The target, an HPt domain-containing protein from Campylobacter: MGLLEQLEIKYDLDIVGDFLTHFGIMVESLDPLIINLSRKDLFKNNIDELFRIFHNIKSASGFLQLDPIIKLSSLCEDILEEVRSKKNLYESASNELIDWLLLIADQMEIYRRDIENDEIYFHILNPKIIQIPRNLFS

The starting binder, a nanobody: QVQLVESGGGLVQAGGSLRLSCAASGSDSKILLMGWYRQAPGKQRDFLAVIFRVGITDYADSVKGRFTISRDNAKNTAYLQMNSLKVEDTAVYYCAAKTPGNLEYTYWGQGTQVTVSS

The predicted pose of the binder on its target:
Amino acid sequence: MGLLEQLEIKYDLDIVGDFLTHFGIMVESLDPLIINLSRKDLFKNNIDELFRIFHNIKSASGFLQLDPIIKLSSLCEDILEEVRSKKNLYESASNELIDWLLLIADQMEIYRRDIENDEIYFHILNPKIIQIPRNLFS
Amino acid sequence: QVQLVESGGGLVQAGGSLRLSCAASGSDSKILLMGWYRQAPGKQRDFLAVIFRVGITDYADSVKGRFTISRDNAKNTAYLQMNSLKVEDTAVYYCAAKTPGNLEYTYWGQGTQVTVSS
């Protein structure tokens, strides 16, 4: 029994459909926001927007008990909270942070496809994500 | 600012089990991640397992299926359950941690000896 079928048995179809639509929109918005963390004029606003997006992904996935998505978005929140708390002291994100967030975005797209393709299991977490960035700012 | 104290090491027969504990103290910050490493005589310190505050874990291939990392966030304590121990698991085992605000720095414990006899 695949992931999508399990969701549709356990939850209201309208709730599952709304989740997939909103999750897709949020995931598709990530790369432009992340890439532009190198721009001084966009850095602070994009950090705030990324934090809100991952918080929303965590909340929405939590409602449907999608554990890999909950954990990944929670990890992103932990790192972004530190970035957000210090963003006024710096002008841009480091390349290390940008590269790490792009890995996160790729993993979220994989999870999205896992659900939409009715895969039996979520793909494993890319092991490079475990190597959290040491330097957050440039 | 963070102090890590390992416990639970000792002598055990091959095939046996041992549970290590690592208590973190001296910080009012959340511990982002805790990990276990080991160092045998004349060798480099090797990664074994890591657990994040959010519950994500990873393991070295050499210990997958035999070792299990866990943590109690309320106690700031990590555990390493080691099953099916082998003589080559003999080493000093170190706890490691990272905190928010200082991600480039790794806190280390003093280590606890594990000796596996045949």

The site combined a helical surface of the target with a neighboring loop. It offered hydrophobic side chains, including Leu75, Leu125, Ile130, Ile132 and Leu136, alongside the charged Lys71, Asp78, Glu82, Lys86 and Arg134. All three of the nanobody's binding loops, CDR1, CDR2 and CDR3, reached it. Numbering here is sequential along each chain and follows no antibody scheme.

All structures and outcomes were model predictions, so experiments might show different effects on binding. Each trial was built on the best design so far, the baseline, and compared with it.

Trial 1 made the changes I31L/L33R/E104L. In the binder, Ile31 had no consistent contact, Leu33 rested on the target's Ile132, and Glu104 grazed its Arg134. The variant ranked far lower and had no reliable predicted pose. Placing a charged arginine against a hydrophobic isoleucine was a plausible cause, although the three changes could not be separated.

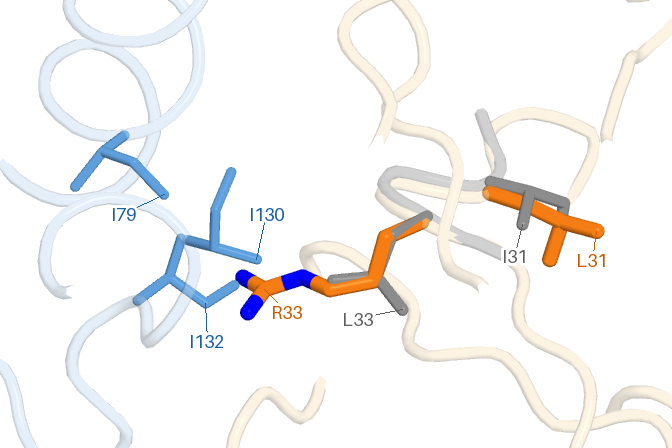
I31L and L33R overlaid on the baseline pose near target Ile79, Ile130 and Ile132, with old side chains gray, new ones orange and target residues blue. Only one of the repeated predictions is pictured each time, with dashes for its possible hydrogen bonds; the text counts only contacts that most of the models share.

Trial 2, L32S/L103V, replaced two leucines. Leu32 of CDR1 lay against target Asp78 and Ile132, and Leu103 of CDR3 against target Leu136. This pair ranked far lower than the baseline. The binder could not be placed with confidence, perhaps because the shorter side chains covered too little hydrophobic surface.

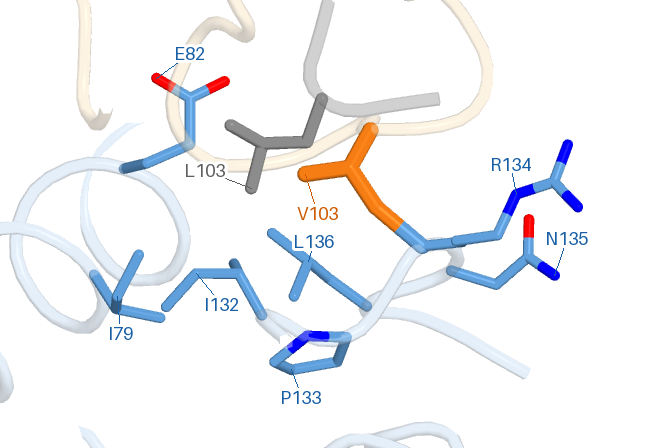
L103V beside target Ile79, Glu82 and the stretch from Ile132 to Leu136.

Trial 3 tested P100R alone, at a CDR3 proline that just brushed target Glu82. It ranked far lower, with no dependable pose. Nearby acidic residues were evidently not enough to make arginine suitable here; its length or charge may have fitted poorly, but there were no contacts to check.

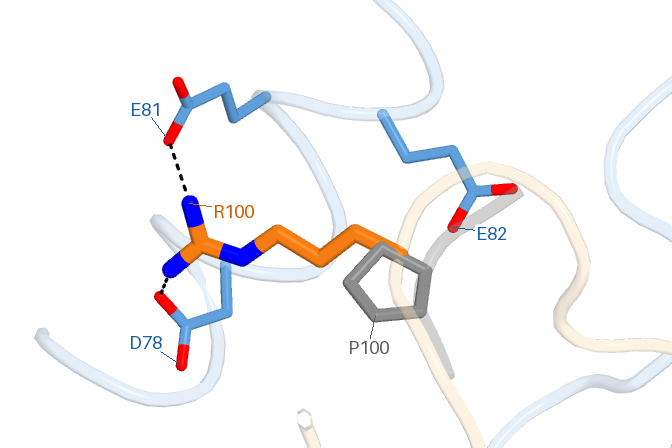
P100R near target Asp78, Glu81 and Glu82.

Trial 4 combined D58Q/G101L/L103R. The binder's Asp58 touched target Ile130, the Gly101 backbone hydrogen-bonded to target Glu82 and Lys86, and Leu103 met target Leu136. The result was a far lower rank and an uncertain pose. Arginine may have been a poor partner for Leu136, particularly near the target's positive Arg134, though either other change could have contributed.

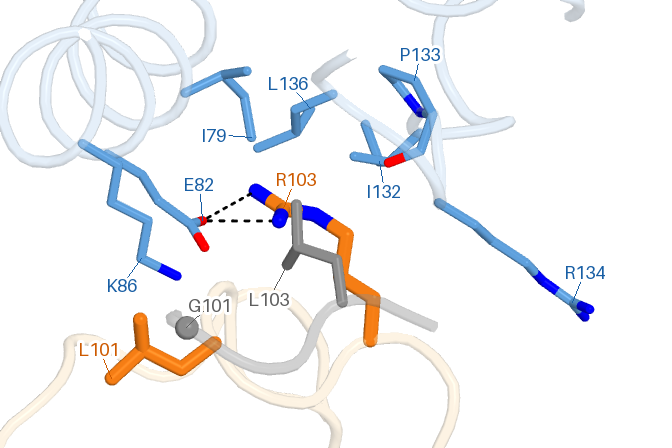
G101L and L103R with target residues including Glu82, Lys86, Arg134 and Leu136.

In trial 5, L32Y/D58L/E104Y altered the binder residues that touched target Asp78 and Ile132 (Leu32), Ile130 (Asp58) and, faintly, Arg134 (Glu104). The design ranked far lower. No convincing complex emerged, so crowding by the tyrosine rings remained only a guess.

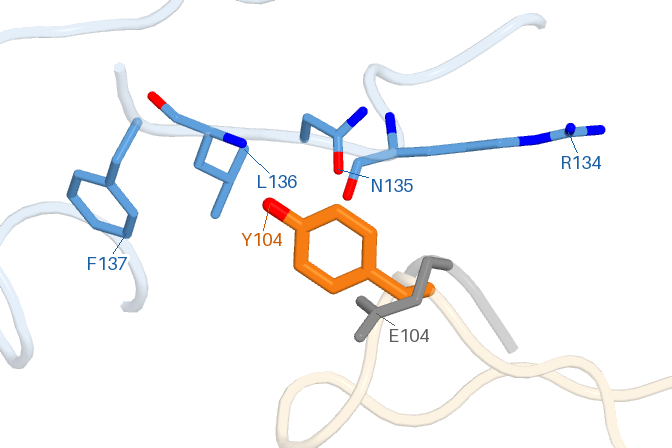
E104Y overlaid on the baseline pose, beside target Arg134, Asn135, Leu136 and Phe137.

Trial 6 introduced L33M/G55L, where Leu33 contacted target Ile132 and Gly55 of CDR2 skimmed target Lys71. It too ranked far lower, without a trustworthy pose. Glycine allows backbone angles that leucine disfavors, so CDR2 may have been strained, but the methionine could not be cleared of blame.

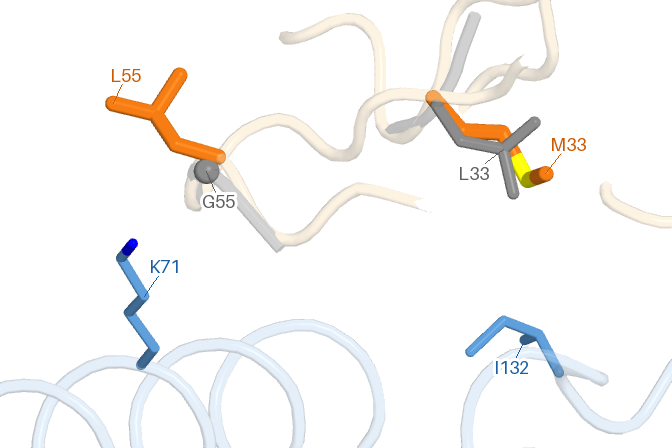
L33M and G55L with target Lys71 and Ile132.

Trial 7 was the single change G101S, at the glycine whose backbone bonded to target Glu82 and Lys86. This variant ranked far higher and became the baseline. Ser101 made only light contact with those two residues, while binder Leu103 gained packing against target Arg134. The serine's own contacts did not explain the gain. Being small but less flexible than glycine, it may have settled CDR3 into a better shape for its neighbors.

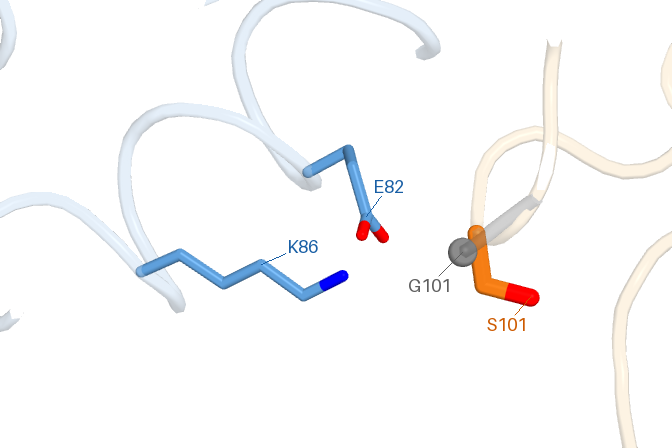
G101S next to target Glu82 and Lys86.

Trial 8 paired F52L/K98R. Phe52 of CDR2 sat on target Leu75, Ile130 and Ile132, whereas Lys98 of CDR3 had no stable partner in this baseline. The pair ranked higher, and both changes were carried forward.

Leu52 kept only the Leu75 contact. Arg98 hydrogen-bonded to the target backbone at Ile132 and Pro133 and lay against Arg134, despite their like charges. Elsewhere in the binder, Thr106 gained a hydrogen bond to target Arg134, Val54 reached target Lys71, and Ile56 traded target Leu75 for Ile130. Arginine's broad guanidinium group suits exposed backbone carbonyls and may have helped, but neither change was tested alone.

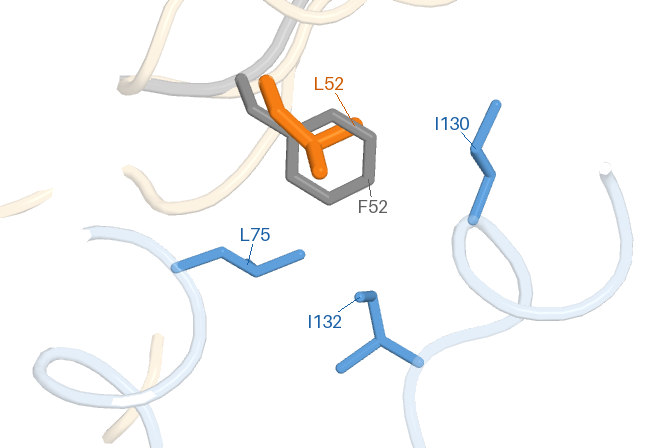
F52L against target Leu75, Ile130 and Ile132.

Trial 9 made V54L/P100S. Val54 nestled among target Lys71, Ser74 and Leu75, and Pro100 lightly touched target Asp78 and Glu82. The variant ranked far lower. Leu54 packed against Lys71 and bonded to it through its own backbone, but lost Ser74 and Leu75, while Ser100 only grazed Glu82. Binder Arg53 gained a hydrogen bond to Ser74, and Leu103 lost target Arg134. The new hydrogen bonds apparently did not repay the lost packing.

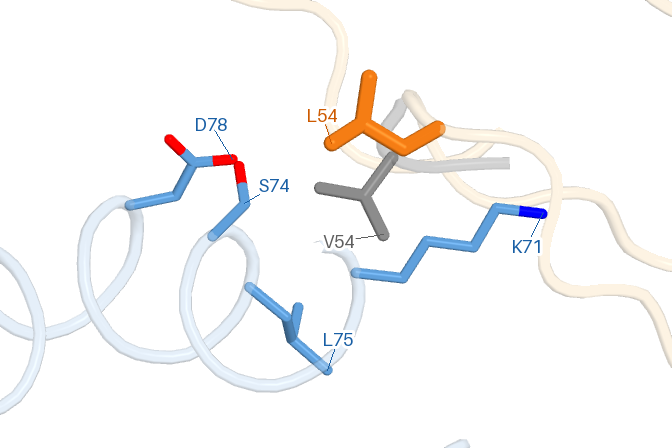
V54L among target Lys71, Ser74, Leu75 and Asp78.

Trial 10, V54D/G55Y/R98G, changed that same valine, the glycine beside target Lys71, and the arginine that bonded to the target backbone at Ile132 and Pro133. A far lower rank followed, with no reliable placement of the binder. A charge beside target Leu75, a bulky ring in CDR2 and the removal of arginine's hydrogen bonds were all possible causes.

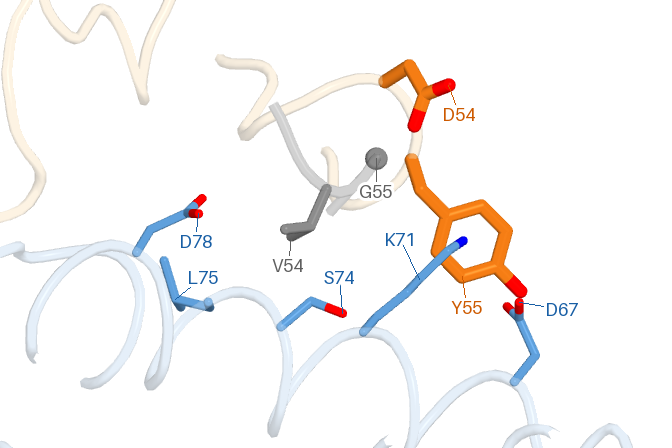
V54D and G55Y overlaid on the baseline pose, near target Asp67, Lys71, Ser74, Leu75 and Asp78.

Trial 11 tested R53S/R98L/T106E. Arg53 formed a salt bridge with target Asp78, Arg98 held the target loop's backbone, and Thr106 hydrogen-bonded to target Arg134. Together the changes ranked lower. Leu98 and Glu106 both packed against Arg134, and Glu106 formed a salt bridge with it, but Arg98's hydrogen bonds were gone, as was one from the binder's Glu104 backbone to Arg134. Ser53 scarcely reached Asp78, where binder Lys30 replaced Leu32. The new charge pair seemed insufficient to offset the polar contacts given up.

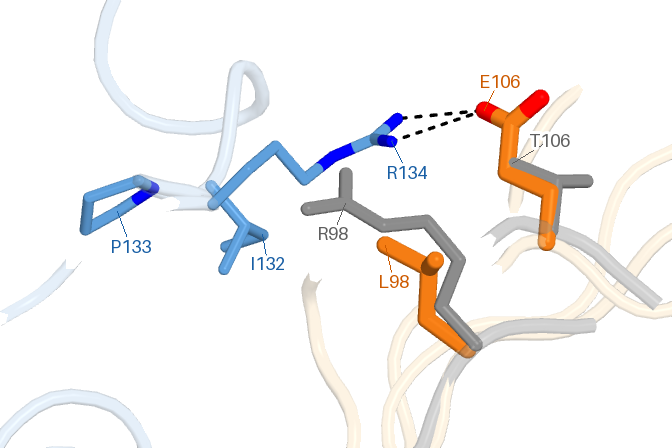
R98L and T106E beside target Ile132, Pro133 and Arg134.

In trial 12 the changes were I56L/D58E/E104G. Ile56 touched target Lys71, Leu125 and Ile130, Asp58 also touched Ile130, and Glu104 rested on target Asn135 while its backbone bonded to Arg134. This design ranked lower than the baseline. Glu58 kept the Ile130 contact but Leu56 lost it, and Gly104 retained backbone bonding to Arg134 without packing against Asn135. Thinner packing at either place may have accounted for the decline.

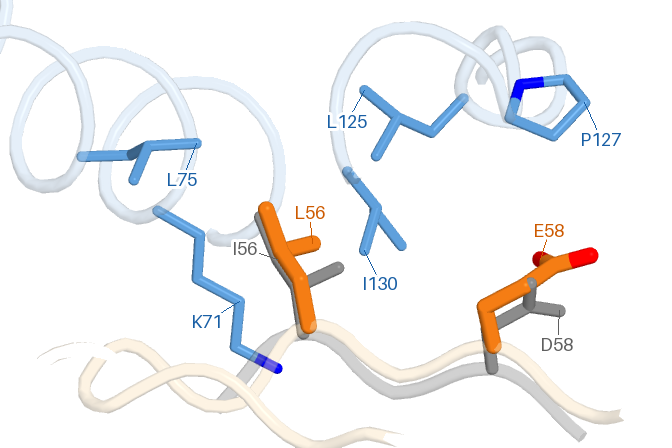
I56L and D58E with target Lys71, Leu75, Leu125, Pro127 and Ile130.

Trial 13 combined D28T/R53S/P100L. Asp28 of CDR1 had no lasting target contact, Arg53 paired with target Asp78, and Pro100 brushed Asp78 and Glu82. The combination ranked higher and became the baseline.

Leu100 packed against target Asp78, Ile79 and Glu82, while Thr28 stayed out of steady contact and Ser53 gave up the salt bridge. In CDR1, Lys30 gained target Asp78, Leu32 shifted from Asp78 to Leu75, and Leu33 regained Ile132. Leucine may have filled space along the helix that proline left open, although its effect was not isolated. R53S had now appeared in both a lower-ranked and a higher-ranked design, so Arg53's salt bridge looked dispensable, without its removal being shown to help.

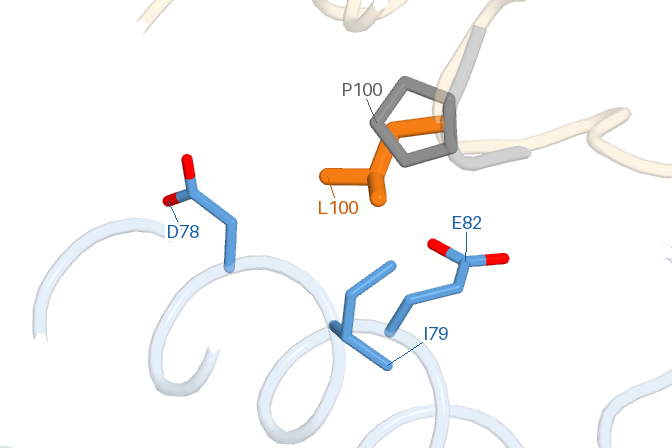
P100L against target Asp78, Ile79 and Glu82.

Trial 14 introduced V54A/L100Y/S101Y. Val54 contacted target Lys71, Ser74 and Leu75; Leu100 covered target Asp78, Ile79 and Glu82; and Ser101 skimmed Glu82 and Lys86. The variant ranked far lower. Ala54 lost Ser74, Tyr100 gained a hydrogen bond to Asp78 but lost Glu82, and Tyr101 met Lys86 through packing and a backbone hydrogen bond. The recent gains at binder Lys30, Leu32 and Leu33 all disappeared, suggesting that the large rings, or the smaller alanine, had shifted how the binder sat.

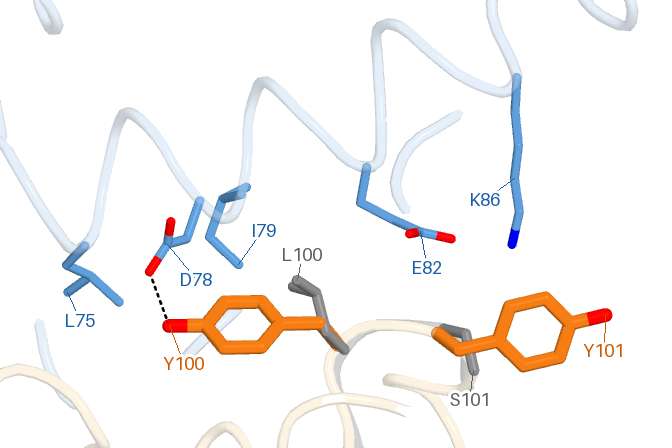
L100Y and S101Y near target Leu75, Asp78, Ile79, Glu82 and Lys86.

Trial 15 made L52V/V54I/Y105R. In this baseline Leu52 lay on target Leu75 and Ile132, Val54 on target Lys71, Ser74 and Leu75, and Tyr105 only grazed target Arg134. Its rank was lower. Val52 touched target Ile130 instead, Ile54 lost Ser74, and binder Ile56 lost Lys71, while Arg105 remained marginal. Even swaps among similar hydrophobic residues seemed able to disturb the fit of CDR2.

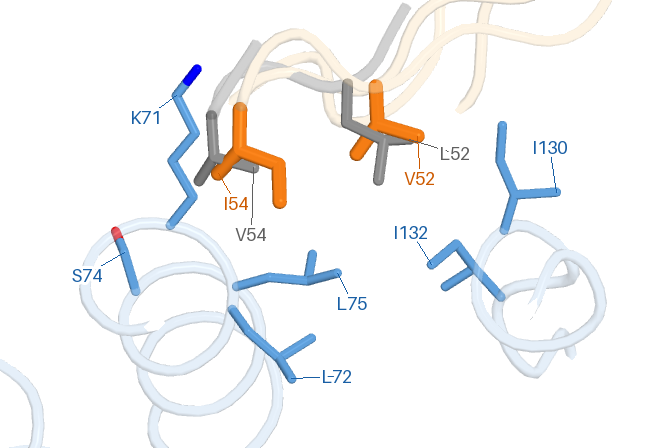
L52V and V54I with target residues including Lys71, Ser74, Leu75, Ile130 and Ile132.

Trial 16 tested S53T/V54I/L103P. Ser53 lightly touched target Asp78, Val54 occupied its usual place on the helix, and Leu103 spanned target Ile132, Arg134 and Leu136. These changes ranked far lower. Thr53 had no steady partner, Ile54 again missed target Ser74, and Pro103 kept only Leu136. Binder Leu32 and Leu33 both left Ile132, Leu32 exchanged target Leu75 for Ile79, and Leu52 added target Ile130. Proline's short reach and constrained backbone may have loosened the hold on the target loop.

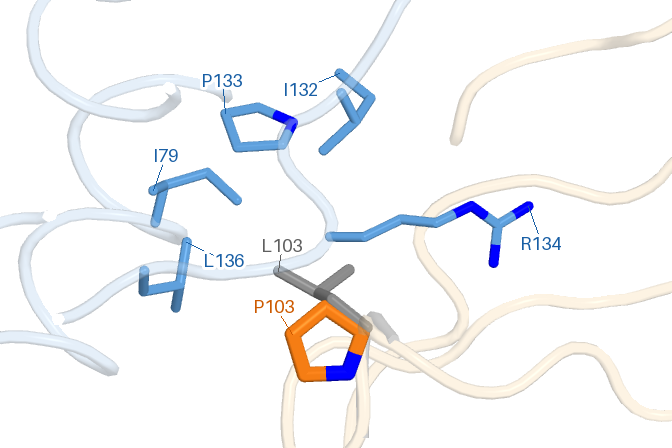
L103P beside target Ile79, Ile132, Pro133, Arg134 and Leu136.

Trial 17 was L32F alone, at the leucine lying against target Leu75 and Ile132. It ranked lower. Phe32 kept both contacts and added target Ile79, yet binder Lys30, Leu33 and Val54 lost their packing against target Asp78, Ile132 and Lys71, respectively. The larger ring probably won its extra contact at its neighbors' expense.

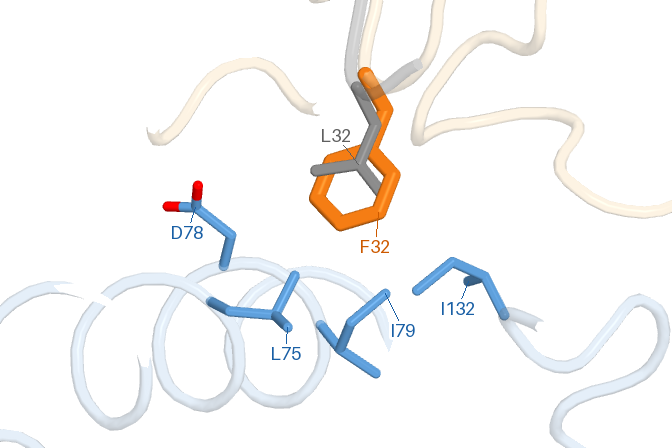
L32F among target Leu75, Asp78, Ile79 and Ile132.

The best design overall came from trial 13 and carried D28T/F52L/R53S/K98R/P100L/G101S. It ranked far higher than the starting nanobody, and its interface was predicted with confidence.

Its sequence: QVQLVESGGGLVQAGGSLRLSCAASGSTSKILLMGWYRQAPGKQRDFLAVILSVGITDYADSVKGRFTISRDNAKNTAYLQMNSLKVEDTAVYYCAARTLSNLEYTYWGQGTQVTVSS

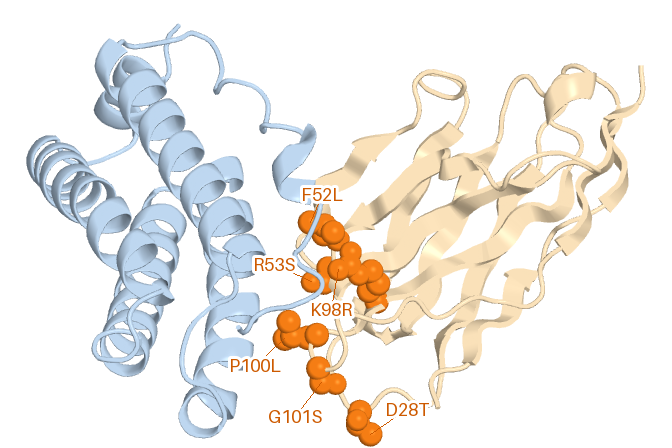
The whole final complex, with the target pale blue, the binder pale orange and side chains that differ from the start as orange spheres.

Against this target, the predictions favored medium-sized aliphatic side chains over the hydrophobic surface. Binder Leu32 and Leu52 covered target Leu75 and Ile132, with Leu33 also on Ile132. Binder Val54 fitted against target Lys71, Ser74 and Leu75, and Ile56 reached Leu125 and Ile130, sharing the latter with binder Asp58. In CDR3, Leu100 lay along the target helix around Ile79, and Leu103 along the loop from Ile132 to Leu136.

Around this packing, the favored design placed polar groups against specific partners. Binder Arg98 bonded to the target backbone at Ile132 and Pro133, Thr106 and the Glu104 backbone bonded to target Arg134, and Lys30 formed a salt bridge with target Asp78. A small serine at binder position 101 was the only improvement established by a single change.

The predictions most directly disfavored arginine at binder position 100 and phenylalanine at 32. With less certainty, because the changes came in groups, they also argued against replacing binder Leu33, Val54, Gly55, Arg98 or Leu103, and against a bulky residue at 101. Overall, they favored side chains that fitted the site while letting their neighbors stay packed.